# Editing a minibinder against a GNAT family N-acetyltransferase

The target is a GNAT family N-acetyltransferase from Actinomycetes, or possibly one domain of it.

Target sequence: MNESETIEHGRFAELDGRTVFALARLRQAVFVVEQECAYPDLDDRDVDPETVHFWVEEGADGNAAARPEGRAVACLRVLRDGGGWVIGRVCCAKERRGTGLSARLMAAAMAWLGPESDVRLGAQTYAAGFYRRFGFVEDGEEYLEDDIPHVPMRRPGTRSPR

Starting binder, 83 residues: MKLIIRKSGMSREIAPDGSFDRPLTPEEERELLRYIEELLRMRDPEVRRVGRKYLRQYERVKDKPYSARQVLHNARKLAEKAR

The two are predicted to dock like this:
Amino acid sequence: MNESETIEHGRFAELDGRTVFALARLRQAVFVVEQECAYPDLDDRDVDPETVHFWVEEGADGNAAARPEGRAVACLRVLRDGGGWVIGRVCCAKERRGTGLSARLMAAAMAWLGPESDVRLGAQTYAAGFYRRFGFVEDGEEYLEDDIPHVPMRRPGTRSPR
Amino acid sequence: MKLIIRKSGMSREIAPDGSFDRPLTPEEERELLRYIEELLRMRDPEVRRVGRKYLRQYERVKDKPYSARQVLHNARKLAEKAR
């Protein structure tokens, strides 16, 4: 990790317009254009008061023409869901894959949530191994969504052992 | 075999790390096509429809290493589930 990459987080009301555009642009490039998912990626959960966005912001990392603020190269979101939380929209810009950014974002999000939090996600099955690194276990039957195999996963909150 | 279909909209993820960003080997490409052929022969018409979709996807994305490897994984997973 070099000095021009920072991990940021914030609720929607805390994001300025440049950050909102950067997150939307990243998700559009990855999910809509690259993955060709013709599905509304941006939804109302993005602006719920308790939703927290996490992202890696890239500065002038060897590219003086880049706009340091507002350029996101990896992101995820954390949704409040009843007594627990849901992680979704995990993505990384094509040119930055293989550099550990999504793992670092996950680590930051899990630290923010804390070990007592109950956290869920619906993982595409190809990515289940990635989530196991953060304590997630499969928590239900596999299913198809958008013709892609998924598995529900959960990291239950911990309690002090006795 | 039973397929569970959901429209949660909660999970959209690609490239959590870079492990998938490598081209298919010729052997892996043959595996992908074998899985798709298997899907196209399944009794369940929904499985056959998904097999046709995966074939079209592969034809569009074979020069995109990450996406091609996702299709391989998905085809293998569905074929195993649908047997």
């Amino acid at each position: 990790m070099n000095e021009s990459e920072t991990i940021e987080h914030g609720r929607f009301a805390e994001l300025d317009g440049r950050t909102v555009f950067a997150l939307a642009r990243l998700r559009q490039a990855v999910f809509v254009v690259e993955q060709e998912c013709a599905y509304p990626d941006l939804d109302d959960r993005d602006v719920d008061p308790e939703t927290v966005h996490f992202w890696v912001e890239e500065g002038a990392d060897g590219n003086a023409a880049a706009r340091p603020e507002g350029r996101a190269v990896a992101c995820l979101r954390v949704l409040r869901d009843g007594g627990g939380w849901v992680i979704g929209r995990v993505c990384c810009a094509k040119e930055r894959r293989g550099t550990g950014l999504s793992a670092r974002l996950m680590a930051a999000a899990m630290a923010w949530l804390g070990p007592e939090s109950d956290v869920r996600l619906g993982a595409q099955t190809y990515a289940a191994g990635f989530y196991r690194r953060f304590g997630f276990v499969e928590d239900g039957e596999e299913y198809l969504e958008d013709d892609i195999p998924h598995v529900p996963m959960r990291r239950p909150g911990t309690r002090s052992p006795r | 075999m039973k397929l569970i279909i959901r429209k949660s909209g909660m999970s959209r993820e690609i490239a959590p790390d870079g492990s998938f960003d490598r081209p298919l080997t010729p052997e892996e490409e043959r595996e992908l096509l074998r899985y798709i052929e298997e899907l196209l022969r399944m009794r369940d018409p929904e499985v056959r429809r998904v097999g046709r979709k995966y074939l079209r996807q592969y034809e569009r994305v074979k020069d995109k290493p990450y996406s091609a490897r996702q299709v391989l994984h998905n085809a293998r997973k569905l074929a195993e589930k649908a047997r």

All structures and binding changes here are computed predictions, not measurements.

## Trial 1: A to I at position 15, V to I at 50, K to H at 77

Problem: The starting binder is the first template, meaning the best design so far. Its loop residue A15 grazes target R97, V50 in helix 2 rests on target D147, and K77 in helix 3 lies against target T125 and P149, forming a salt bridge with E142. Is predicted binding preserved, improved or reduced by these edits?

Solution: Improved, so this becomes the template. I15 reaches target V90, A127 and F130, and its backbone hydrogen-bonds to Y126. I50 stays on target D147, while H77 trades the salt bridge for a hydrogen bond. Covering that hydrophobic patch with I15 may help, but no edit is isolated.

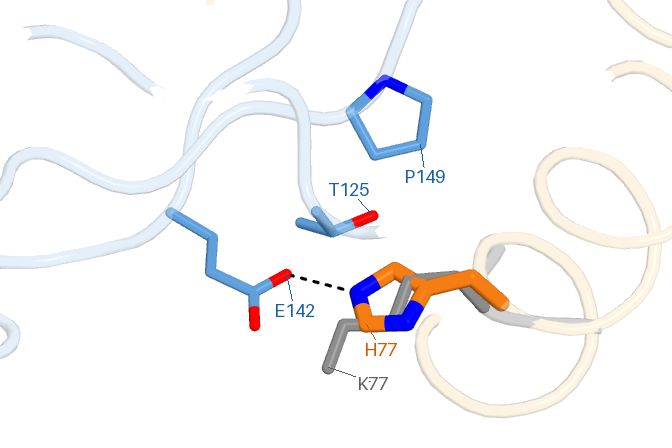
K to H at position 77 beside target T125, E142 and P149, with the old side chain gray, the new one orange and target residues blue. The close-ups each come from a single predicted structure, whose polar contacts are dashed; the text follows the consensus of the predictions, so the two can differ.

## Trial 2: I to V at position 4, I to W at 14, H to K at 77

Problem: Binder I4, in strand 1, touches target E141 and Y143 and pairs backbones with L144. Loop residue I14 touches target V30 and Q35 and pairs backbones with V90. H77 hydrogen-bonds to target E142. With these edits, does the modelled binder hold on any differently?

Solution: Yes, its predicted hold is far weaker, and the template stays. The binder shifts: V4 loses steady contact, W14 only skims target E145, and K77 moves to target L144 and E145. Losing both backbone pairings probably matters.

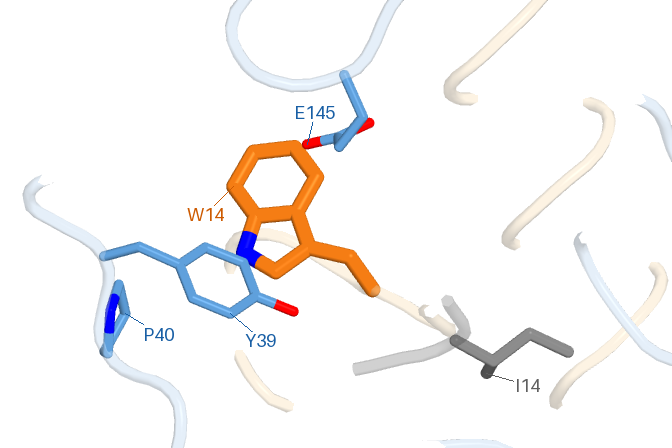
I to W at position 14 with target Y39, P40 and E145, the old binder overlaid on the new pose.

## Trial 3: M to E at position 10

Problem: Binder M10, in the loop, leans on target V86. True or false: this variant is predicted to bind less tightly than the template.

Solution: False; predicted binding is roughly equal, and M10 stays. E10 only brushes target R89 and E145, suggesting that the hydrophobic contact contributes little.

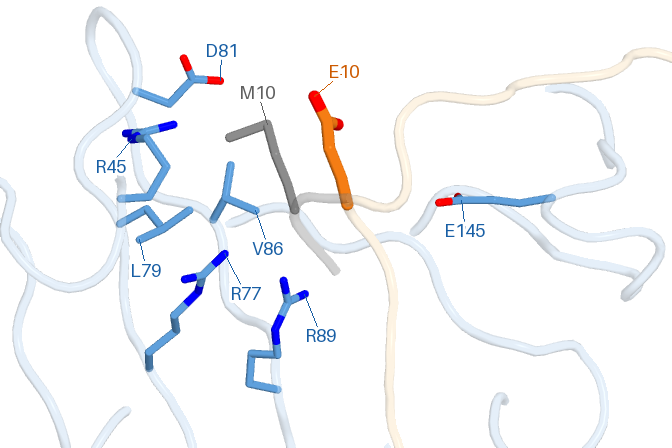
M to E at position 10 with nearby target residues, including V86, R89 and E145.

## Trial 4: E to D at position 13, Q to K at 57, S to A at 67

Problem: Binder loop residue E13 touches target V90 and Y131 and hydrogen-bonds with Q124. Q57 in helix 2 has no lasting contact, and S67 in helix 3 grazes target E34. Are these edits expected to increase affinity?

Solution: Yes, an increase is expected, and all three enter the template. D13 hydrogen-bonds to target Q124, and A67 lightly touches target E34 and Q35. K57 hydrogen-bonds to the backbone of target Q35 and lies against E36. A positive charge plausibly suits that acidic neighbor, though the credit cannot be divided here.

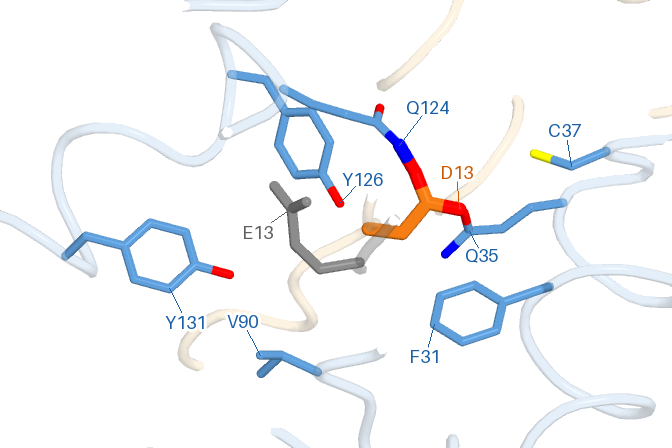
E to D at position 13 near target V90, Q124 and Y131.

## Trial 5: F to L at position 20, D to N at 21, N to Y at 74

Problem: In the binder's loop, F20 rests on target Y126, and D21 forms salt bridges with target K94 and R97. N74 in helix 3 touches target P149. Is predicted binding preserved, improved or reduced?

Solution: Reduced, so the template stands. L20 still meets target Y126, and Y74 adds contacts with target Q124, Y126 and I148. Neutral N21 forfeits both salt bridges, which may outweigh those gains.

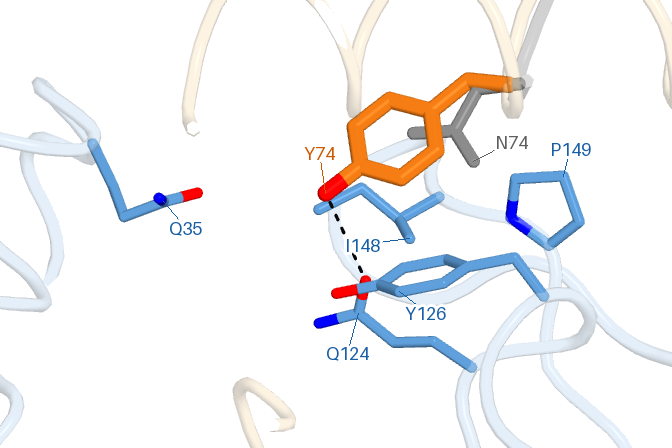
N to Y at position 74 among target Q35, Q124, Y126, I148 and P149.

## Trial 6: K to E at position 7

Problem: Binder K7, in the loop, makes only glancing contact with target E145. With E there, does the modelled binder hold on any differently?

Solution: Yes, it is predicted to hold on better, and E7 joins the template. E7 is just as marginal to target E145, so its own contacts do not explain the gain. The effect may be indirect: binder M10, I14 and A67 newly touch target R45, F31 and Q35, respectively.

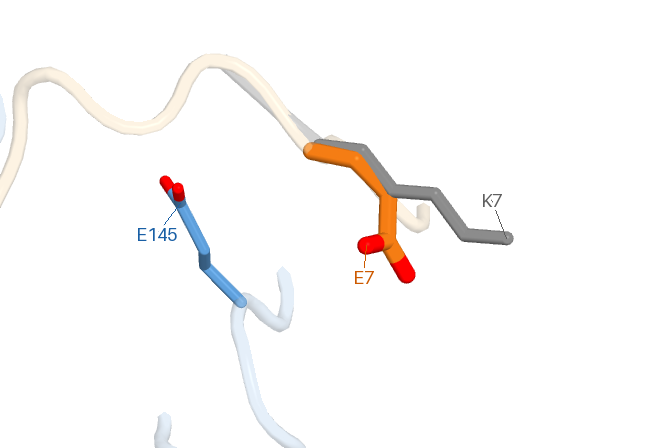
K to E at position 7 beside target E145.

## Trial 7: K to E at position 57

Problem: Binder K57 hydrogen-bonds to the backbone of target Q35 and lies against E36. True or false: this variant is predicted to bind less tightly than the template.

Solution: True, predicted binding is far weaker, so K57 stays. E57 makes no stable contact, and binder S8 and P16 lose backbone hydrogen bonds to the target. Glutamate cannot donate lysine's hydrogen bond and is probably repelled by target E36.

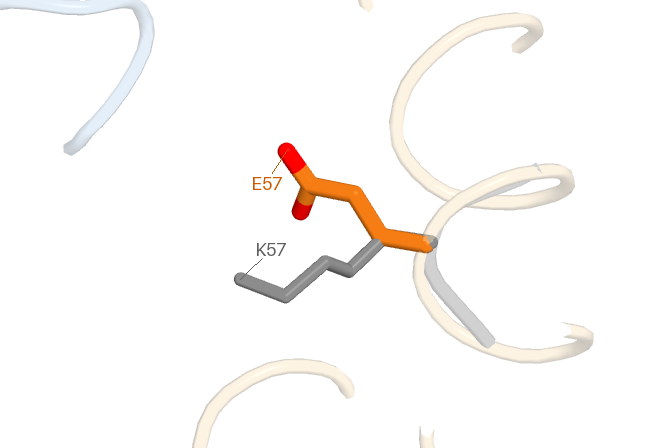
K to E at position 57, the old binder overlaid on the new pose, with no target residue in drawing range.

## Trial 8: I to L at position 4, I to T at 14, K to Q at 57

Problem: Binder I4 lies along target E141, Y143 and L144. I14 now nestles against target F31, C91, C92 and R97, and K57 meets target Q35 and E36. Are these edits expected to increase affinity?

Solution: No; a decrease is expected, and the template is kept. L4 preserves the old contacts. T14 retains target V90 and R97 but leaves F31, C91 and C92, while Q57 disengages. Less hydrophobic contact and the missing positive charge could both contribute.

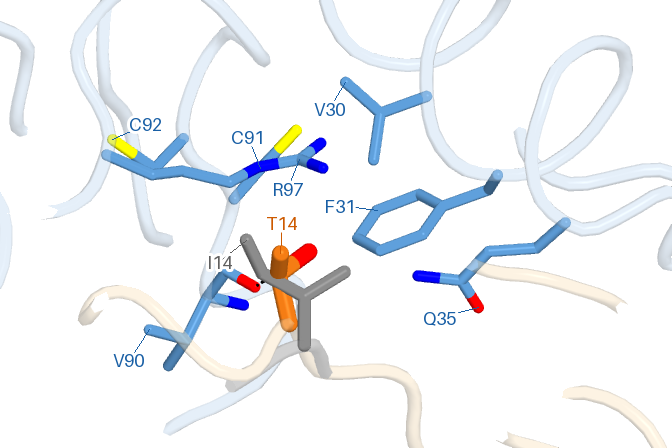
I to T at position 14 near target F31, V90, C91, C92 and R97.

## Trial 9: I to W at position 14, P to I at 16, K to N at 64

Problem: Binder I14 sits against target F31, C91 and C92. Loop residue P16 touches target S102 and F130 and pairs backbones with G98. K64, in a later loop, hydrogen-bonds to target V33 and forms a salt bridge with E36. Is predicted binding preserved, improved or reduced?

Solution: Reduced, leaving the template unchanged. W14 turns toward target V30, E34 and Q35, I16 moves to target R97 and Y126, and N64 hydrogen-bonds to target E34. The rearranged loop and lost salt bridge are both plausible causes.

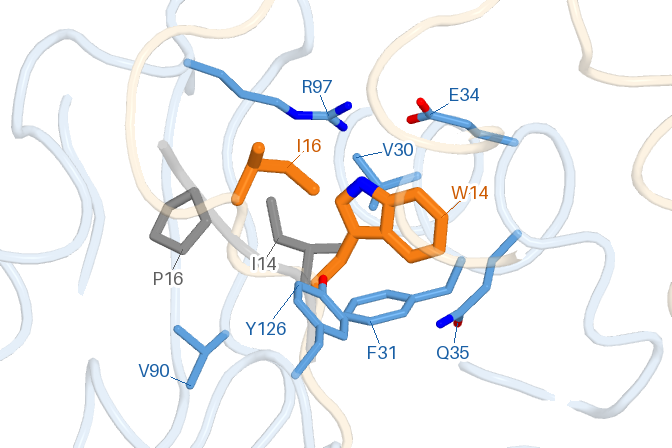
I to W at position 14 and P to I at 16 near target V30, E34, Q35, R97 and Y126.

## Trial 10: D to E at position 13, R to K at 49, N to Q at 74

Problem: Binder D13 hydrogen-bonds to target Q124 and Y131, R49 in helix 2 forms a salt bridge with target D147, and N74 touches target P149. Does the edited binder hold on any differently in the model?

Solution: Yes, its predicted hold weakens, so the template remains. E13 keeps similar partners, and Q74 adds target I148. K49 loses target D147, and binder I50 and K53 also lose contacts with that acidic loop. Arginine's longer reach may matter here.

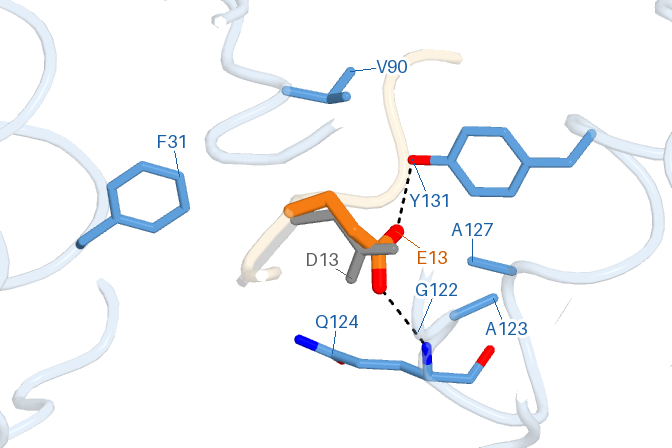
D to E at position 13 near target V90, Q124 and Y131.

## Trial 11: S to V at position 8, I to L at 14, R to T at 60

Problem: Binder loop residue S8 hydrogen-bonds with target R45 and E145, I14 touches target F31, C91 and C92, and R60 in helix 2 forms a salt bridge with target E36. True or false: this variant is predicted to bind less tightly than the template.

Solution: True, predicted binding is weaker, and the edits are dropped. V8 touches target Y39, E145 and D146 without hydrogen bonds. L14 shifts to target V30 and Q35, and T60 offers target E36 a hydrogen bond but no charge. Any of these could be responsible.

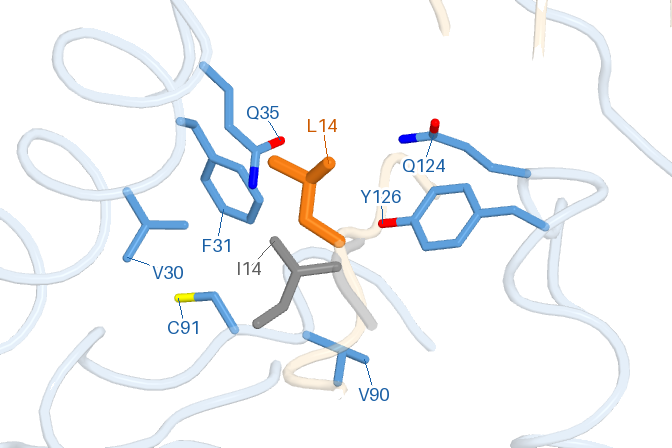
I to L at position 14 near target V30, F31, Q35, V90 and C91.

## Trial 12: L to I at position 3, D to A at 17, F to W at 20

Problem: These binder residues all lie in loops. L3 touches target L144, D17 skims target R97 and G98, and F20 rests on target Y126. Are the edits expected to increase affinity?

Solution: No; a large decrease is expected, and the template stays. I3 and W20 keep their partners, while A17 has none. Binder S8 and Q70 lose hydrogen bonds to the target, but the contacts do not clearly explain so large a drop.

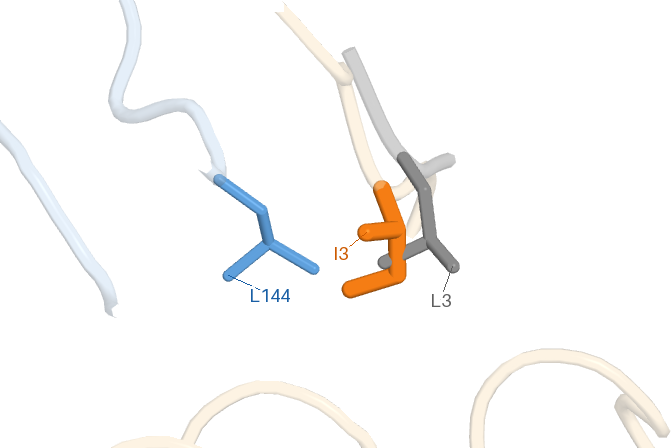
L to I at position 3 beside target L144.

## Trial 13: I to T at position 14, F to R at 20, H to N at 77

Problem: Binder I14 meets target F31, C91 and C92, and F20 meets target Y126. H77 lies against target T125 and P149 and hydrogen-bonds to E142. Is predicted binding preserved, improved or reduced?

Solution: Greatly reduced, so nothing carries forward. T14 leaves those partners and hydrogen-bonds to target Q35. R20 adds a hydrogen bond to target Y126, and N77 loses target T125. The polar replacements probably compensate poorly for lost hydrophobic and ring contacts.

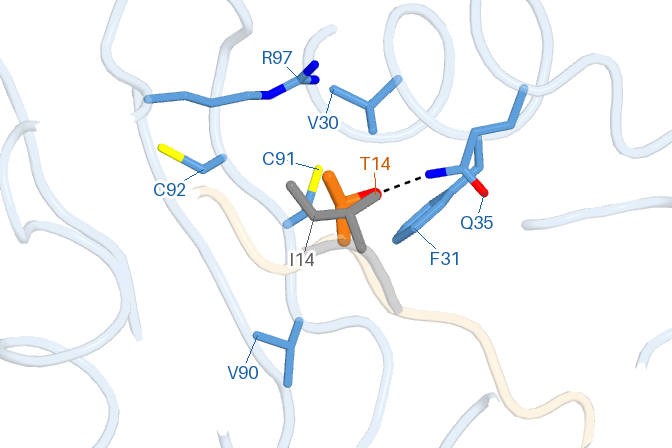
I to T at position 14 near target V30, F31, Q35, V90 and R97.

## Trial 14: I to L at position 4, I to Y at 50, H to K at 77

Problem: Binder I4 touches target E141 and Y143, I50 touches target D147, and H77 touches target T125, E142 and P149. With these edits, does the modelled binder hold on any differently?

Solution: Yes, its predicted grip loosens, and the template is retained. L4 keeps its contacts, Y50 adds target L144, and K77 regains the salt bridge to target E142 but loses T125. Binder R49 loses its salt bridge to target D147, perhaps because the bulky tyrosine crowds it.

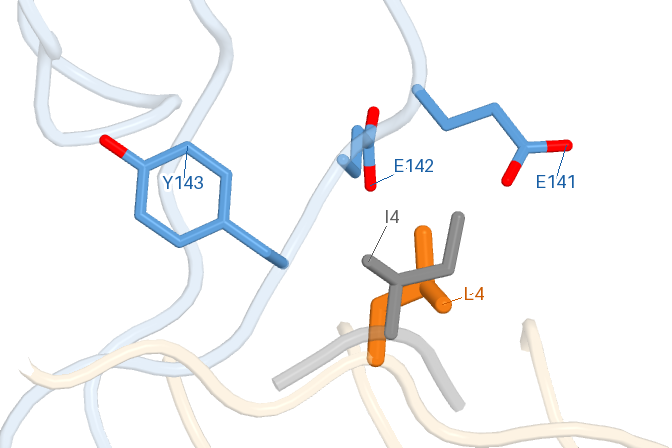
I to L at position 4 beside target E141, E142 and Y143.

## Trial 15: D to F at position 13, D to A at 17, I to E at 50

Problem: Binder D13 hydrogen-bonds to target Q124 and Y131, D17 grazes target R97 and G98, and I50 rests on target D147. True or false: this variant is predicted to bind less tightly than the template.

Solution: True, and the predicted loss is large, so the template stands. F13 gains target I87, G88 and L121 but gives up the side-chain hydrogen bonds. A17 loses contact, and E50 puts a negative charge beside target D147. Repulsion and lost polar bonds may outweigh the added packing.

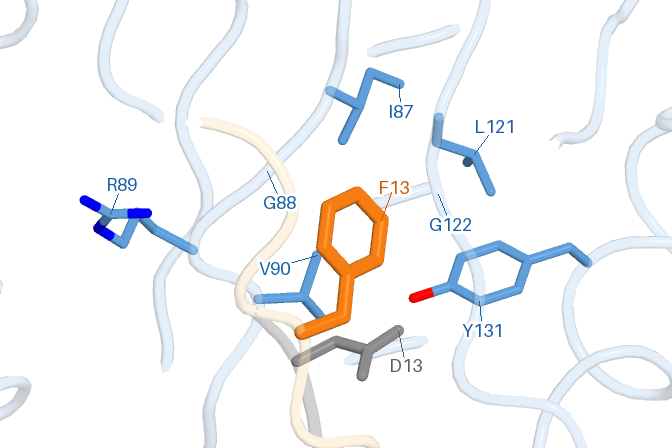
D to F at position 13 near target I87, G88, V90, L121 and Y131.

## Trial 16: I to W at position 15, R to H at 60, A to S at 67

Problem: Binder I15 touches target Y126 and A127, R60 forms a salt bridge with target E36, and A67 sits against target Q35. Are these edits expected to increase affinity?

Solution: No; a large decrease is expected, and the template stays. The binder changes position. W15 keeps only target Y126, H60 scarcely reaches target E36, and S67 hydrogen-bonds to the backbone of target E34. Tryptophan's bulk or the lost salt bridge may drive the shift.

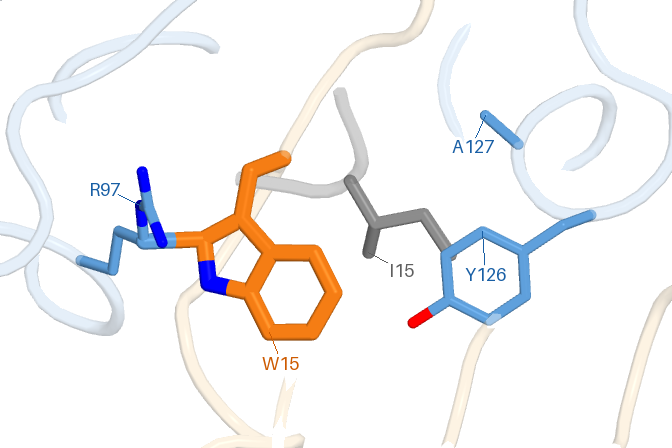
I to W at position 15 near target R97, Y126 and A127.

## Trial 17: G to N at position 9

Problem: The backbone of binder loop residue G9 hydrogen-bonds to target Y39, R89 and E145. Is predicted binding preserved, improved or reduced?

Solution: Preserved, and the template keeps G9. N9 retains the bond to target R89 and adds one to the backbone of P40, while binder S8 loses backbone bonds. This stretch apparently tolerates some exchange of polar partners.

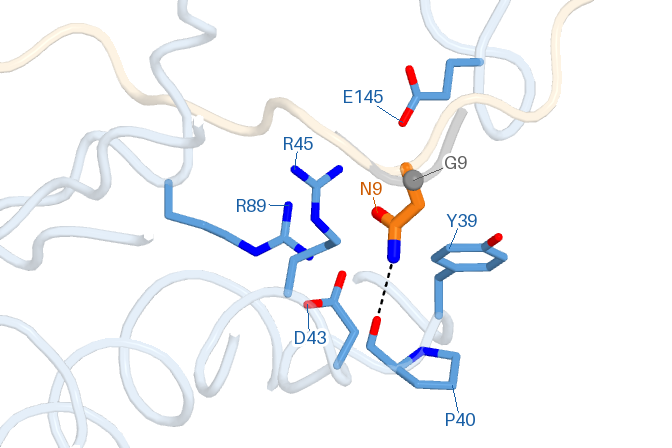
G to N at position 9 near target Y39, P40, R89 and E145.

## Trial 18: V to S at position 61

Problem: Binder V61, in helix 2, leans on target E36. With S there, does the modelled binder hold on any differently?

Solution: Yes, its predicted hold weakens, so V61 stays. S61 makes no lasting contact, and binder K57 also loses target E36. Valine probably supports this patch by covering the glutamate's hydrocarbon stem.

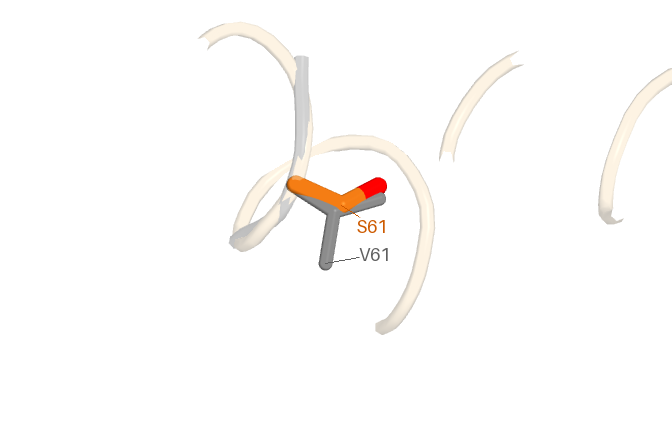
V to S at position 61, the old binder overlaid on the new pose, with no target residue in drawing range.

## The final design

The best design is the template from trial 6, predicted to bind far better than the start, with a confidently modelled interface. It carries K to E at position 7, E to D at 13, A to I at 15, V to I at 50, Q to K at 57, S to A at 67 and K to H at 77.

Final sequence: MKLIIRESGMSRDIIPDGSFDRPLTPEEERELLRYIEELLRMRDPEVRRIGRKYLRKYERVKDKPYAARQVLHNARHLAEKAR

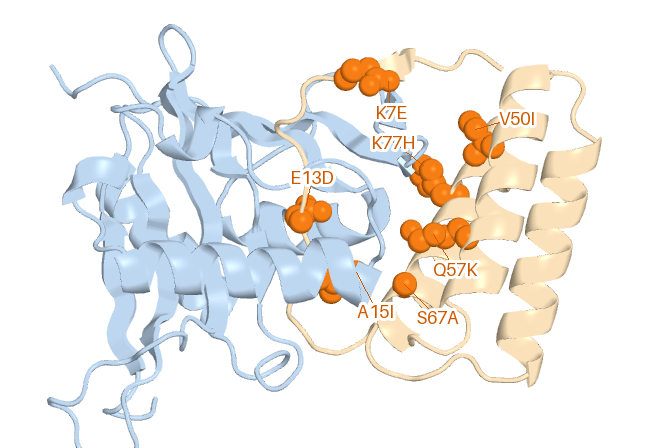
The final complex, target pale blue and binder pale orange, with side chains that differ from the start as orange spheres.

## What this target wants from a binder

The predictions favor an extended binder segment that pairs backbones with target L144, R89 and V90. Along it, they favor D13 for hydrogen bonds to target Q124 and Y131, I14 against target F31, C91 and C92, and I15 and F20 by target Y126. Every replacement at binder position 14 accompanied weaker predicted binding, though always alongside other edits. Binder positions 9 and 10 tolerate the changes tried, and E is favored over K at 7 for unclear reasons.

The target's acidic patches favor positive partners: binder K57, R60 and K64 around target E36, supported by hydrophobic V61, and binder R49 and K53 at target D146 and D147. Binder H77 appears to suit target T125, E142 and P149. Single edits support K57 and V61 directly, while most other preferences rest on grouped edits.

The predictions argue against acids at binder positions 50 and 57, tryptophan at 14 or 15, serine at 61, and giving up salt bridges for extra bulk.